Client: The target is a polyketide cyclase/dehydrase from Actinomycetes, possibly one domain of a longer protein, and the binder is a nanobody. Both are numbered sequentially along the chain shown.
Target sequence: MQTWDGDGLDTFLDSLAEDFRGWEGVRAWHSLCYDLTLSAEHRPGGHVQLTWGIQDRAPSEEWHFATITVHAAGEDMRNLAAEIHTLIAGVAK
Starting nanobody: QVQLVESGGGSVQAGGSLRLSCAASGNTASFLLRGWFRQGPGKEREGVASILSIVGSTYYTDSVKGRFTISQDNAKNTIYLQMNSLKPEDTAMYFCAGRLLGRDDYGDHYLYKYWGRGTQVTVSS

Here is the predicted structure of the unmutated complex.
Amino acid sequence: MQTWDGDGLDTFLDSLAEDFRGWEGVRAWHSLCYDLTLSAEHRPGGHVQLTWGIQDRAPSEEWHFATITVHAAGEDMRNLAAEIHTLIAGVAK
Amino acid sequence: QVQLVESGGGSVQAGGSLRLSCAASGNTASFLLRGWFRQGPGKEREGVASILSIVGSTYYTDSVKGRFTISQDNAKNTIYLQMNSLKPEDTAMYFCAGRLLGRDDYGDHYLYKYWGRGTQVTVSS
């Protein structure tokens, strides 16, 4: 399943894109503090369903956001991974 | 440093419209999630609307659904809140907030949270 260090969000998404033919069950990733979670299911018809969860652990400033997105397996997943890669790279500046 | 700066607040009559803007300044960082919170007189701060920047998915609290629209302009690193059919109960200080996915000093992924200073919206009957 998911680890956080060395298994970044971009690496996780790359692995989903590589397995475009599908997998059984749910693959999951989370950030260090579980403030960002992502789970992925491969659906019939060549689509990946992603469940995004953003959780705020500080009760007085609680921010919960959950959504489901659907992506074509392969190219859409690869593009998403590339966008995440760019986003992470920009933060260091 | 990354800063979030709100603008577009003001006073309007009930039924009116306002458009809030929140620009990120100080660097070129892109937020994974940005949104709007509000705090009315004597009330707790509450979430209003959020957008997951990469995929464009949105969330709205029930009291604003159908009246408010969150949107983004990634080229300007700015999000907006279009507020239509405003009601007196929408009167509040509106805050922009963002979650920026990055790495801490130890290389671990973390969602940094940033807040703007807020912009006042007042809706009179």
Which part of the target does the starting design cover?

Consultant: Mostly a greasy surface with an acidic rim. Target strands supply Trp29, Leu36, Trp52, Ile54, Phe65 and Thr67, helices supply Leu80, Ile84, Leu87 and Ile88, and acids such as Asp35, Asp56 and Glu83 lie among them. The binder's CDR1 and CDR2 bring leucines and an isoleucine; CDR3 adds Arg99 and Lys113, modelled in salt bridges with target Asp35 and Asp56. Structures and outcomes here are all computed, and no experiment has checked them. The starting design is the first baseline, and only a variant predicted to be better replaces it.

Client: Take p.Ile54Phe + p.Gly107Glu first. What do the old residues do?

Consultant: Ile54, in CDR2, rests against target Glu83 and Ile84, while Gly107, in CDR3, has no steady contact. The variant is predicted to impair binding strongly, so the baseline stays. The model finds no placement it trusts, hence no new contacts to read. Perhaps the bulkier Phe ring fits poorly where Ile sat, but the added Glu could equally be at fault.

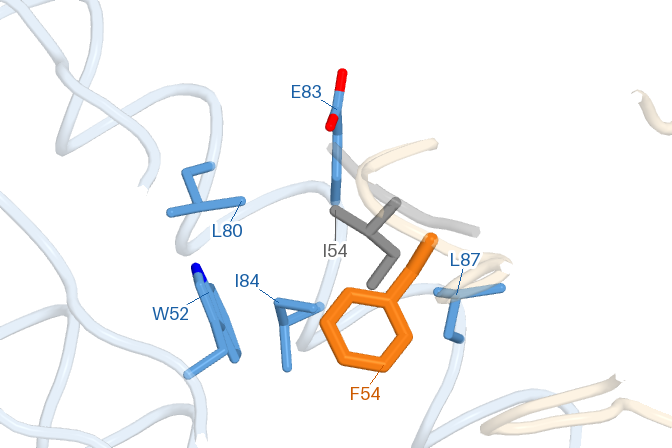
Close-up of p.Ile54Phe, with the old side chain in gray, the new one in orange and target residues Trp52, Leu80, Glu83, Ile84 and Leu87 in blue. In every panel, a dashed line is a polar contact in that particular model; the text goes by what most predictions agree on, which may be fewer bonds.

Client: And p.Leu33Asn + p.Ile54Tyr? That changes CDR1 and CDR2 together.

Consultant: Leu33 sits against target Ile54, Trp63 and Phe65; binder Ile54 has the helix contacts already described. This variant is strongly disfavored by the calculation, again without a reliable pose, and the baseline is unchanged. A likely factor is polar Asn replacing a greasy side chain among greasy neighbors, though Tyr54 may contribute.

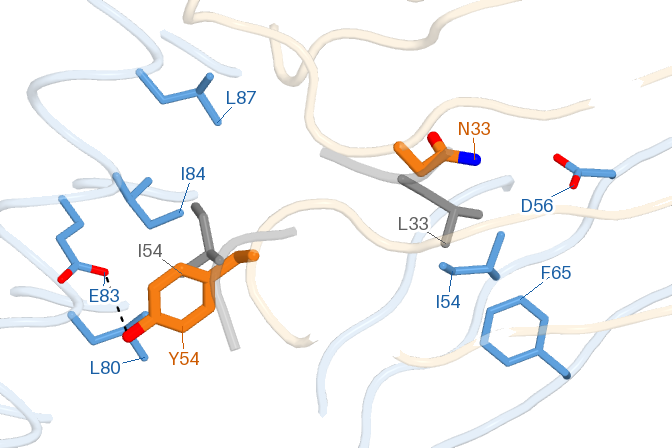
Close-up of p.Leu33Asn + p.Ile54Tyr, with target residues including Ile54, Phe65, Glu83 and Ile84.

Client: Next, in CDR3, p.Asp108Glu + p.Tyr110Gln. Asp108 touches target Leu32 and Tyr110 touches target Cys33. What follows?

Consultant: The variant is predicted to impair binding and is not carried forward. Glu108 has no steady contact, Gln110 only grazes target Asp56, and the whole pose shifts. Val55 gains target Trp52, but Leu33 loses Trp63, Leu52 loses Phe65 and Ile54 loses Glu83. Losing the Tyr ring's broad surface may matter; the pair can't be separated.

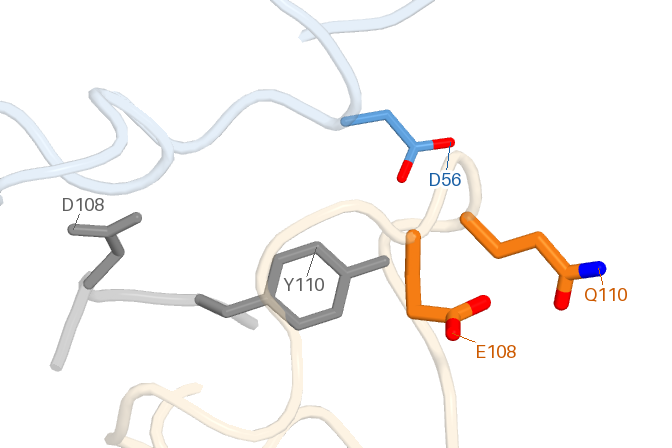
Close-up of p.Asp108Glu + p.Tyr110Gln near target Asp56, with the old binder laid onto the new pose.

Client: What about p.Ser57Pro + p.His109Asp?

Consultant: Ser57, in CDR2, lies against target Thr67, and His109, in CDR3, against target Ile88. The calculation disfavors the variant, and the baseline holds. Neither new residue makes steady contact. The pose moves too: Val55 picks up target Trp52, while Leu52 lets go of Phe65 and Leu111 of Leu36. One plausible reason is that a small charged Asp suits greasy Ile88 less well than His does.

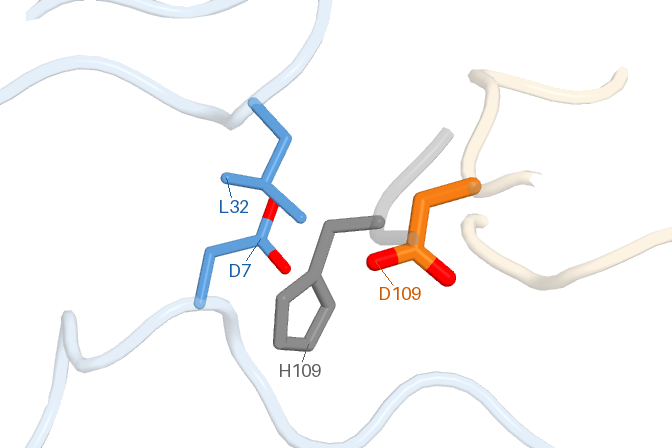
Close-up of p.His109Asp near target Asp7 and Leu32, with the old binder laid onto the new pose.

Client: In CDR1, consider p.Leu33Gly + p.Arg34Ile. Leu33 we have met; does Arg34 do much?

Consultant: Very little: it only skims target Trp63. Even so, the variant is predicted to impair binding strongly, and the baseline remains. No dependable pose emerges. The probable cause is Gly33, which has no side chain to fill the space beside target Ile54, Trp63 and Phe65, but Ile34 isn't cleared.

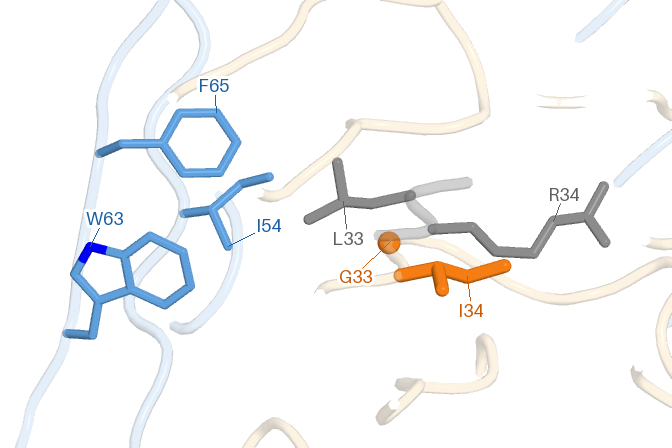
Close-up of p.Leu33Gly + p.Arg34Ile, with target residues Ile54, Trp63 and Phe65.

Client: Then p.Gly35Pro + p.Ile54Leu. Gly35 is in CDR1, and Ile54 would stay greasy.

Consultant: Gly35 makes only marginal contact with target Trp63, whereas Ile54 meets Glu83 and Ile84. The variant is strongly disfavored by the calculation and is dropped; its pose can't be trusted. Ile and Leu are so alike that rigid Pro35 is a reasonable suspect, but that is a guess the contacts can't confirm.

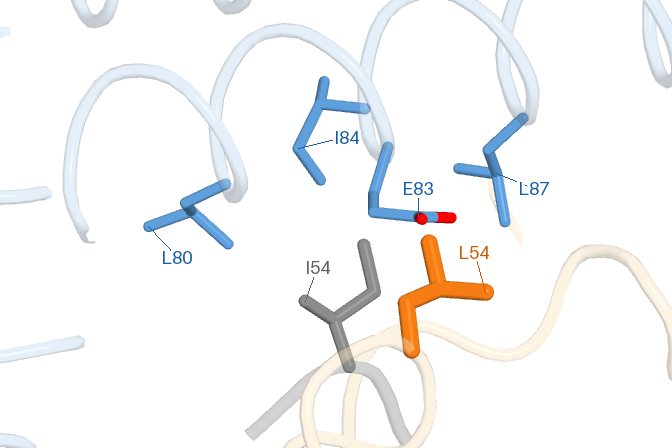
Close-up of p.Ile54Leu, with target residues Leu80, Glu83, Ile84 and Leu87.

Client: How does p.Leu52Phe + p.Asp108Tyr compare? Leu52, in CDR2, covers target Trp52 and Phe65, and Asp108 meets target Leu32.

Consultant: It is predicted to leave binding about unchanged, so the baseline isn't replaced. Phe52 keeps target Trp52 and trades Phe65 for Thr67. Tyr108 keeps Leu32 and adds a hydrogen bond to target Asp5. His109 also gains contact with target Trp29 and hydrogen bonds to the backbone of Leu9 and Leu32, while Ser50 loses its packing on Phe65. Gains and losses may simply offset each other.

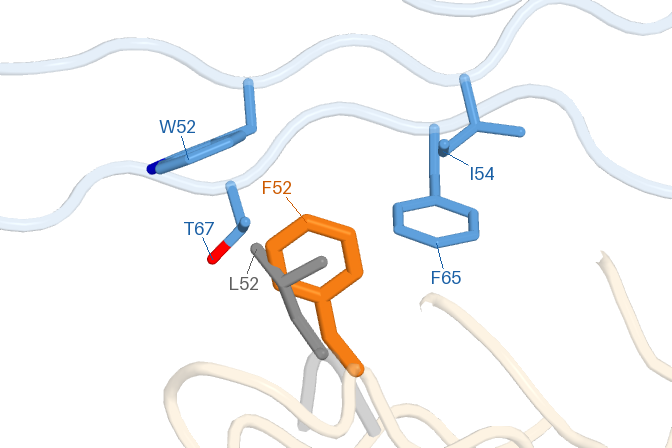
Close-up of p.Leu52Phe, with target residues Trp52, Ile54, Phe65 and Thr67.

Client: And p.Leu32His + p.Leu101Met?

Consultant: In CDR1, binder Leu32 nestles against target Leu36 and Leu87; in CDR3, Leu101 covers target Ile88. The variant is predicted to impair binding strongly, leaving the baseline in place, and the modelled position is too uncertain to interpret. His is more polar than Leu, which probably suits those two target leucines poorly. Met101 stays greasy, yet its share is unknown.

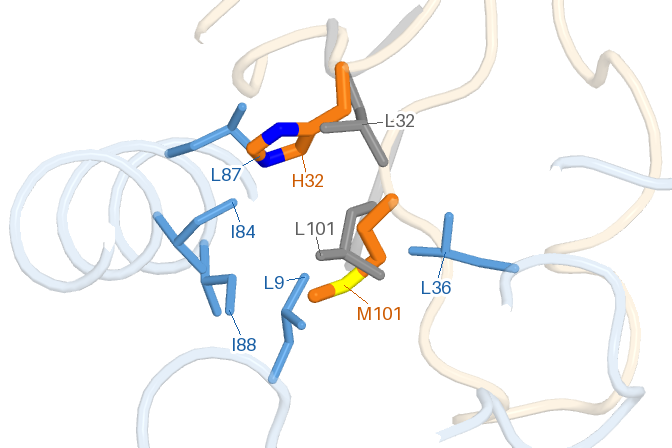
Close-up of p.Leu32His + p.Leu101Met laid onto the earlier pose, with target residues including Leu36, Leu87 and Ile88.

Client: Next is p.Leu33Arg + p.Ser50Phe. What does Ser50 contribute?

Consultant: From CDR2, Ser50 hydrogen-bonds to target Trp63 and packs on Phe65, close to where Leu33 sits. The calculation strongly disfavors the variant, with no credible pose, and the baseline is kept. Arg33 would put a charge among greasy residues, a likely penalty; Phe50 also gives up the serine's polar group, so both remain suspects.

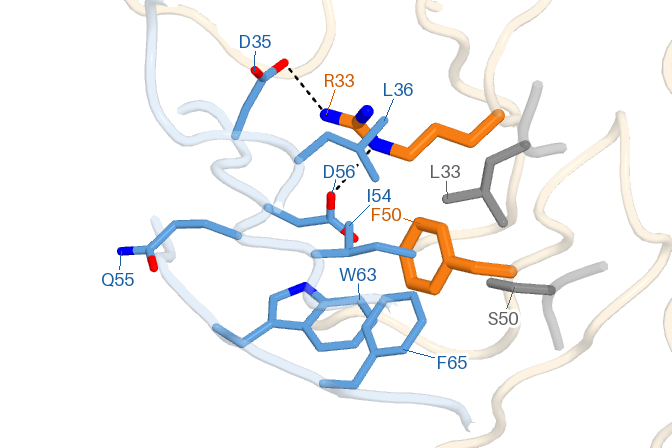
Close-up of p.Leu33Arg + p.Ser50Phe, with target residues including Ile54, Asp56, Trp63 and Phe65.

Client: What does p.Ala29Leu + p.Ser57Trp do? Ala29, in CDR1, has no steady contact, and Ser57 touches target Thr67.

Consultant: Binding is predicted to be impaired, though less severely than in the variant before, and the baseline stands. Leu29 still touches nothing steadily. Trp57 actually gains: it packs on target Phe65 and Thr67 and hydrogen-bonds to Thr67. But Leu52 and Tyr59 both lose Phe65, so the large Trp may be displacing its neighbors.

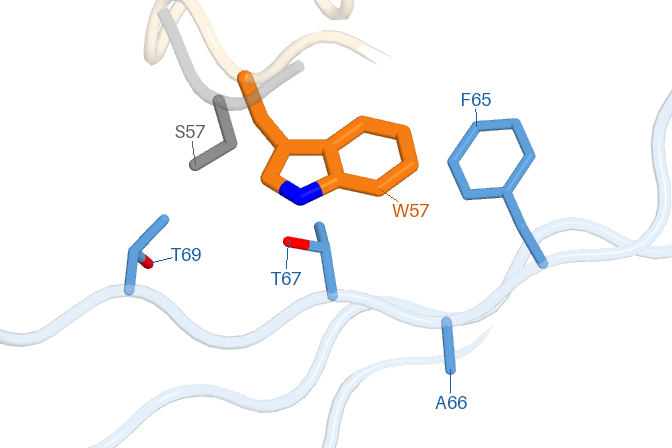
Close-up of p.Ser57Trp, with target residues Phe65, Ala66, Thr67 and Thr69.

Client: Now p.Leu33Phe + p.Leu111Ile, both greasy for greasy.

Consultant: Leu33 has its three target partners, Ile54, Trp63 and Phe65; Leu111, in CDR3, lies against target Asp35 and Leu36. The variant is predicted to impair binding strongly and doesn't advance. No firm pose results. Greasiness alone apparently isn't enough; side-chain size or shape may matter at one site or both.

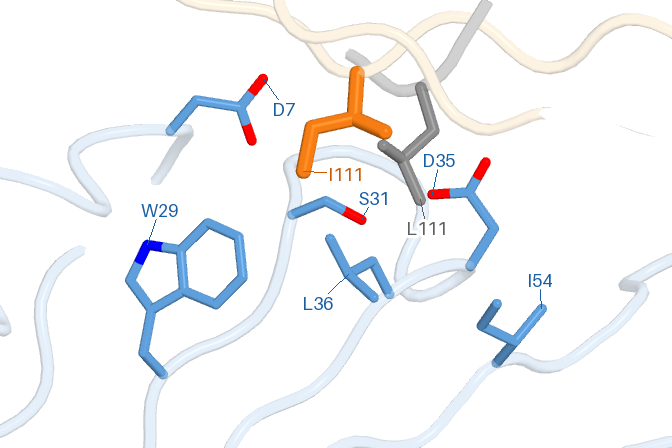
Close-up of p.Leu111Ile, with target residues including Trp29, Asp35, Leu36 and Ile54.

Client: What if both leucines go, as in p.Leu52Arg + p.Leu111Gly?

Consultant: That removes greasy cover from target Trp52 and Phe65 on one side and from Asp35 and Leu36 on the other. The variant is strongly disfavored by the calculation, its placement is unresolved, and the baseline persists. A charged Arg and a bare Gly are both poor substitutes for Leu on such a surface, presumably, but their effects can't be divided.

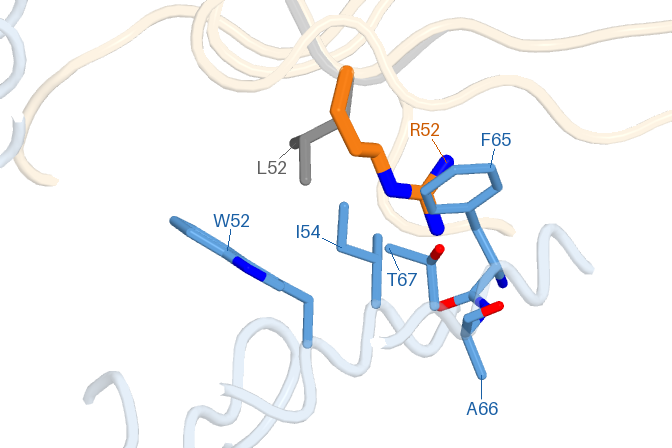
Close-up of p.Leu52Arg laid onto the earlier pose, with target residues including Trp52, Phe65 and Thr67.

Client: And p.Leu32Lys + p.Leu101Asn, at two positions already changed once?

Consultant: The old leucines cover target Leu36 and Leu87, and Ile88. Again binding is predicted to be strongly impaired, without a usable pose, and the baseline doesn't move. Charged Lys and polar Asn both likely sit badly against greasy target side chains.

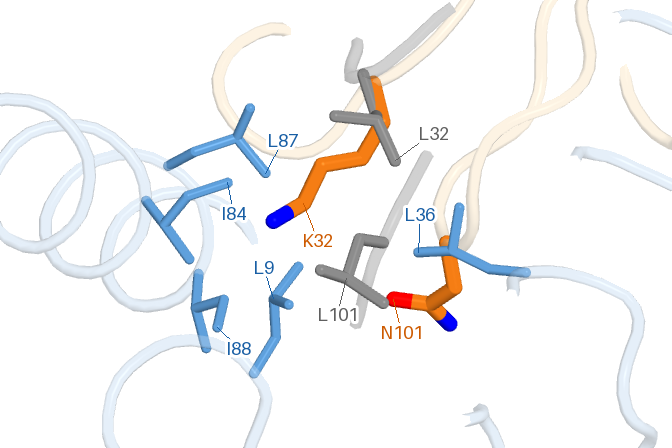
Close-up of p.Leu32Lys + p.Leu101Asn laid onto the earlier pose, with target residues including Leu36, Leu87 and Ile88.

Client: Consider p.Leu52Asp + p.Ile54Leu, both in CDR2.

Consultant: Leu52 covers target Trp52 and Phe65; binder Ile54 covers Glu83 and Ile84. The calculation strongly disfavors this variant, so it goes no further, and the model can't place it confidently. Asp52 is the likelier culprit, being charged where the target is aromatic, but Leu54 isn't exonerated.

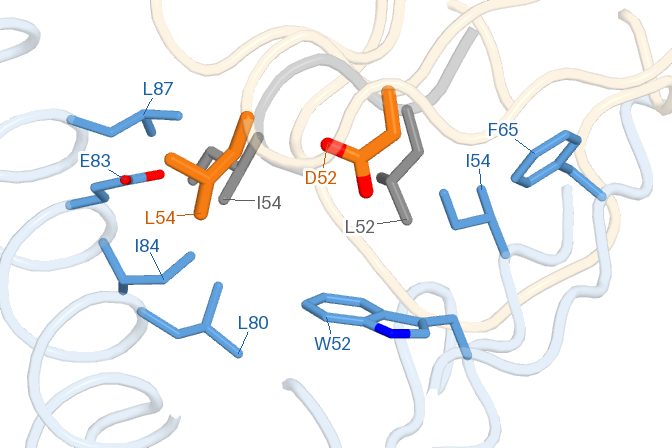
Close-up of p.Leu52Asp + p.Ile54Leu laid onto the earlier pose, with target residues including Trp52, Phe65, Glu83 and Ile84.

Client: Then p.Leu32His + p.Ser50Arg, which brings back His32.

Consultant: Leu32 contributes its contacts with target Leu36 and Leu87, Ser50 its hydrogen bond to Trp63 and packing on Phe65. The variant is predicted to impair binding strongly; the baseline survives, and no pose is reliable enough to describe. Arg50 is far larger than Ser and charged, so crowding is plausible, alongside the polar His32.

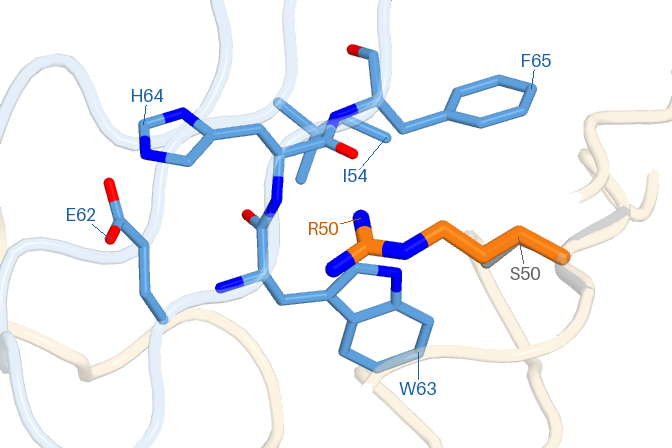
Close-up of p.Ser50Arg laid onto the earlier pose, with target residues including Glu62, Trp63 and Phe65.

Client: What about p.Gly35Arg + p.Gly98His? Both glycines only brush target Trp63.

Consultant: The variant is predicted to impair binding, and the baseline is retained. Yet Arg35 forms salt bridges with target Asp56 and Glu61 and packs on Trp63; His98 finds nothing steady. The pose shifts: Ala29 gains target Val91, Leu52 gains Ile54 and Val55 gains Trp52, but Leu33 loses Trp63, Leu52 loses Phe65 and Ile54 loses Glu83. The new charge pairing perhaps doesn't repay the disturbed greasy contacts.

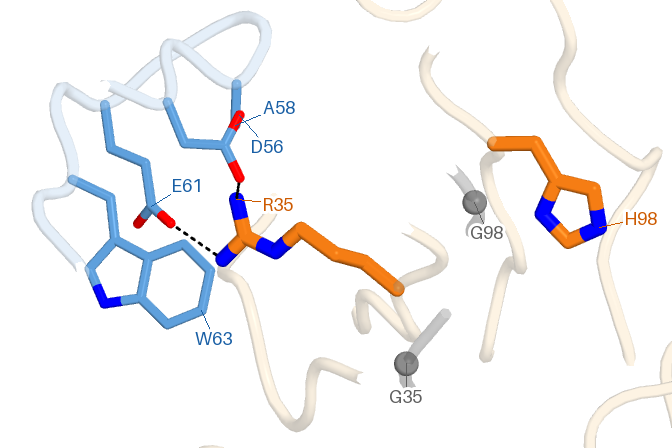
Close-up of p.Gly35Arg + p.Gly98His, with target residues Asp56, Ala58, Glu61 and Trp63.

Client: Next, p.Asp108Tyr + p.His109Tyr, side by side in CDR3.

Consultant: Asp108 touches target Leu32, and His109 touches target Ile88. This variant is predicted to improve binding and becomes the new baseline. Tyr108 keeps Leu32 and adds Asp7; Tyr109 keeps Ile88, adds Leu9 and Trp29, and hydrogen-bonds to Asp10. Two aromatic rings probably cover more greasy surface, and removing Asp108 takes a negative charge away from target Asp7. The gain belongs to the pair.

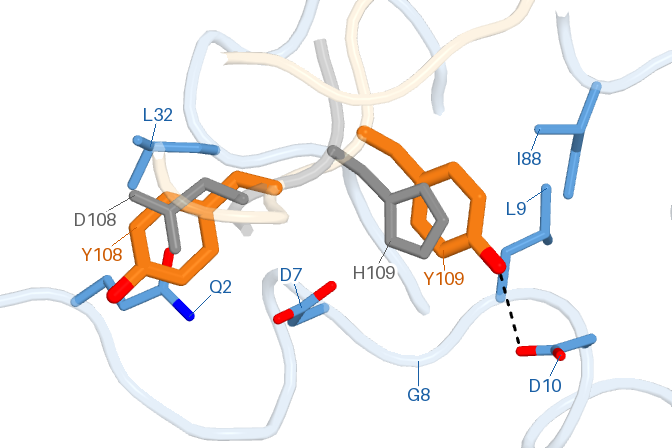
Close-up of p.Asp108Tyr + p.His109Tyr, with target residues including Asp7, Leu9, Asp10, Leu32 and Ile88.

Client: On that new baseline, p.Val55Gly + p.Gly102Arg?

Consultant: Val55, in CDR2, packs on target Thr69; Gly102, in CDR3, barely meets Ala89. The variant is favored by the calculation, and both mutations join the baseline. Gly55 loses steady contact, while Arg102 packs on target Val91. Elsewhere, binder Leu32 swaps Leu87 for Trp52, Ile54 also gains Trp52, and Ser57 gains a hydrogen bond to Thr67. Arg102's longer side chain probably helps it reach the target, but Gly55's part can't be isolated.

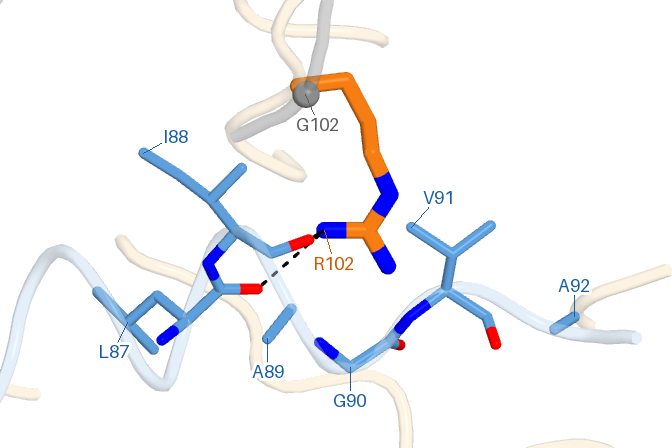
Close-up of p.Gly102Arg, with target residues including Leu87, Ala89, Gly90 and Val91.

Client: Where does that leave the overall best?

Consultant: With that last variant, which carries p.Val55Gly, p.Gly102Arg, p.Asp108Tyr and p.His109Tyr and is predicted to bind far better than the starting design.
Final nanobody: QVQLVESGGGSVQAGGSLRLSCAASGNTASFLLRGWFRQGPGKEREGVASILSIGGSTYYTDSVKGRFTISQDNAKNTIYLQMNSLKPEDTAMYFCAGRLLRRDDYGYYYLYKYWGRGTQVTVSS

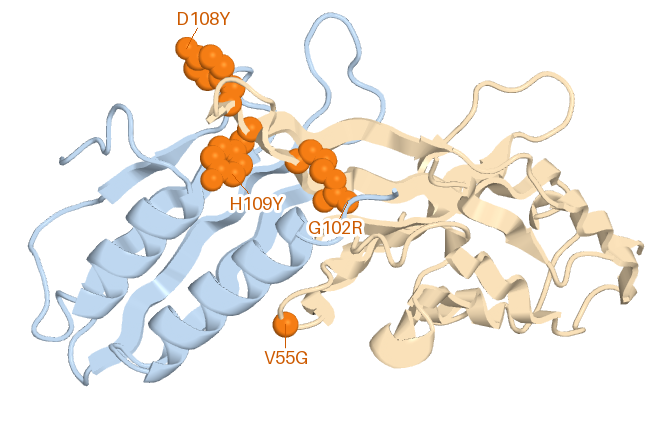
The whole final complex, with the target in pale blue, the binder in pale orange and the changed side chains as orange spheres.

Client: So what does this target want from a binder?

Consultant: The predictions favor a greasy core: Leu32 and Leu33 in CDR1, Leu52 and Ile54 in CDR2, Leu101 and Leu111 in CDR3. Every change tried at these positions is strongly disfavored except Leu52Phe, which is neutral alongside Asp108Tyr. All came in pairs, so the blame for any one residue is provisional. Ser50 appears best left small and polar, and Ser57 does no better as Pro or Trp. Tyr108 and Tyr109 are favored together, as is Arg102 together with Gly55. Tyr110 looks worth keeping, though its only test included Glu108. Arg99 and Lys113 are modelled pairing with target Asp56, but neither was varied, so their importance is inferred.

What to avoid, on this evidence, is charge in the greasy core, bulk at Ser50 and substitutions at Gly35. Added acids appear only in disfavored variants, which fits a target rimmed with Asp and Glu. Extra contacts alone are no guarantee: Trp57 and Arg35 both gain them while neighboring residues lose theirs.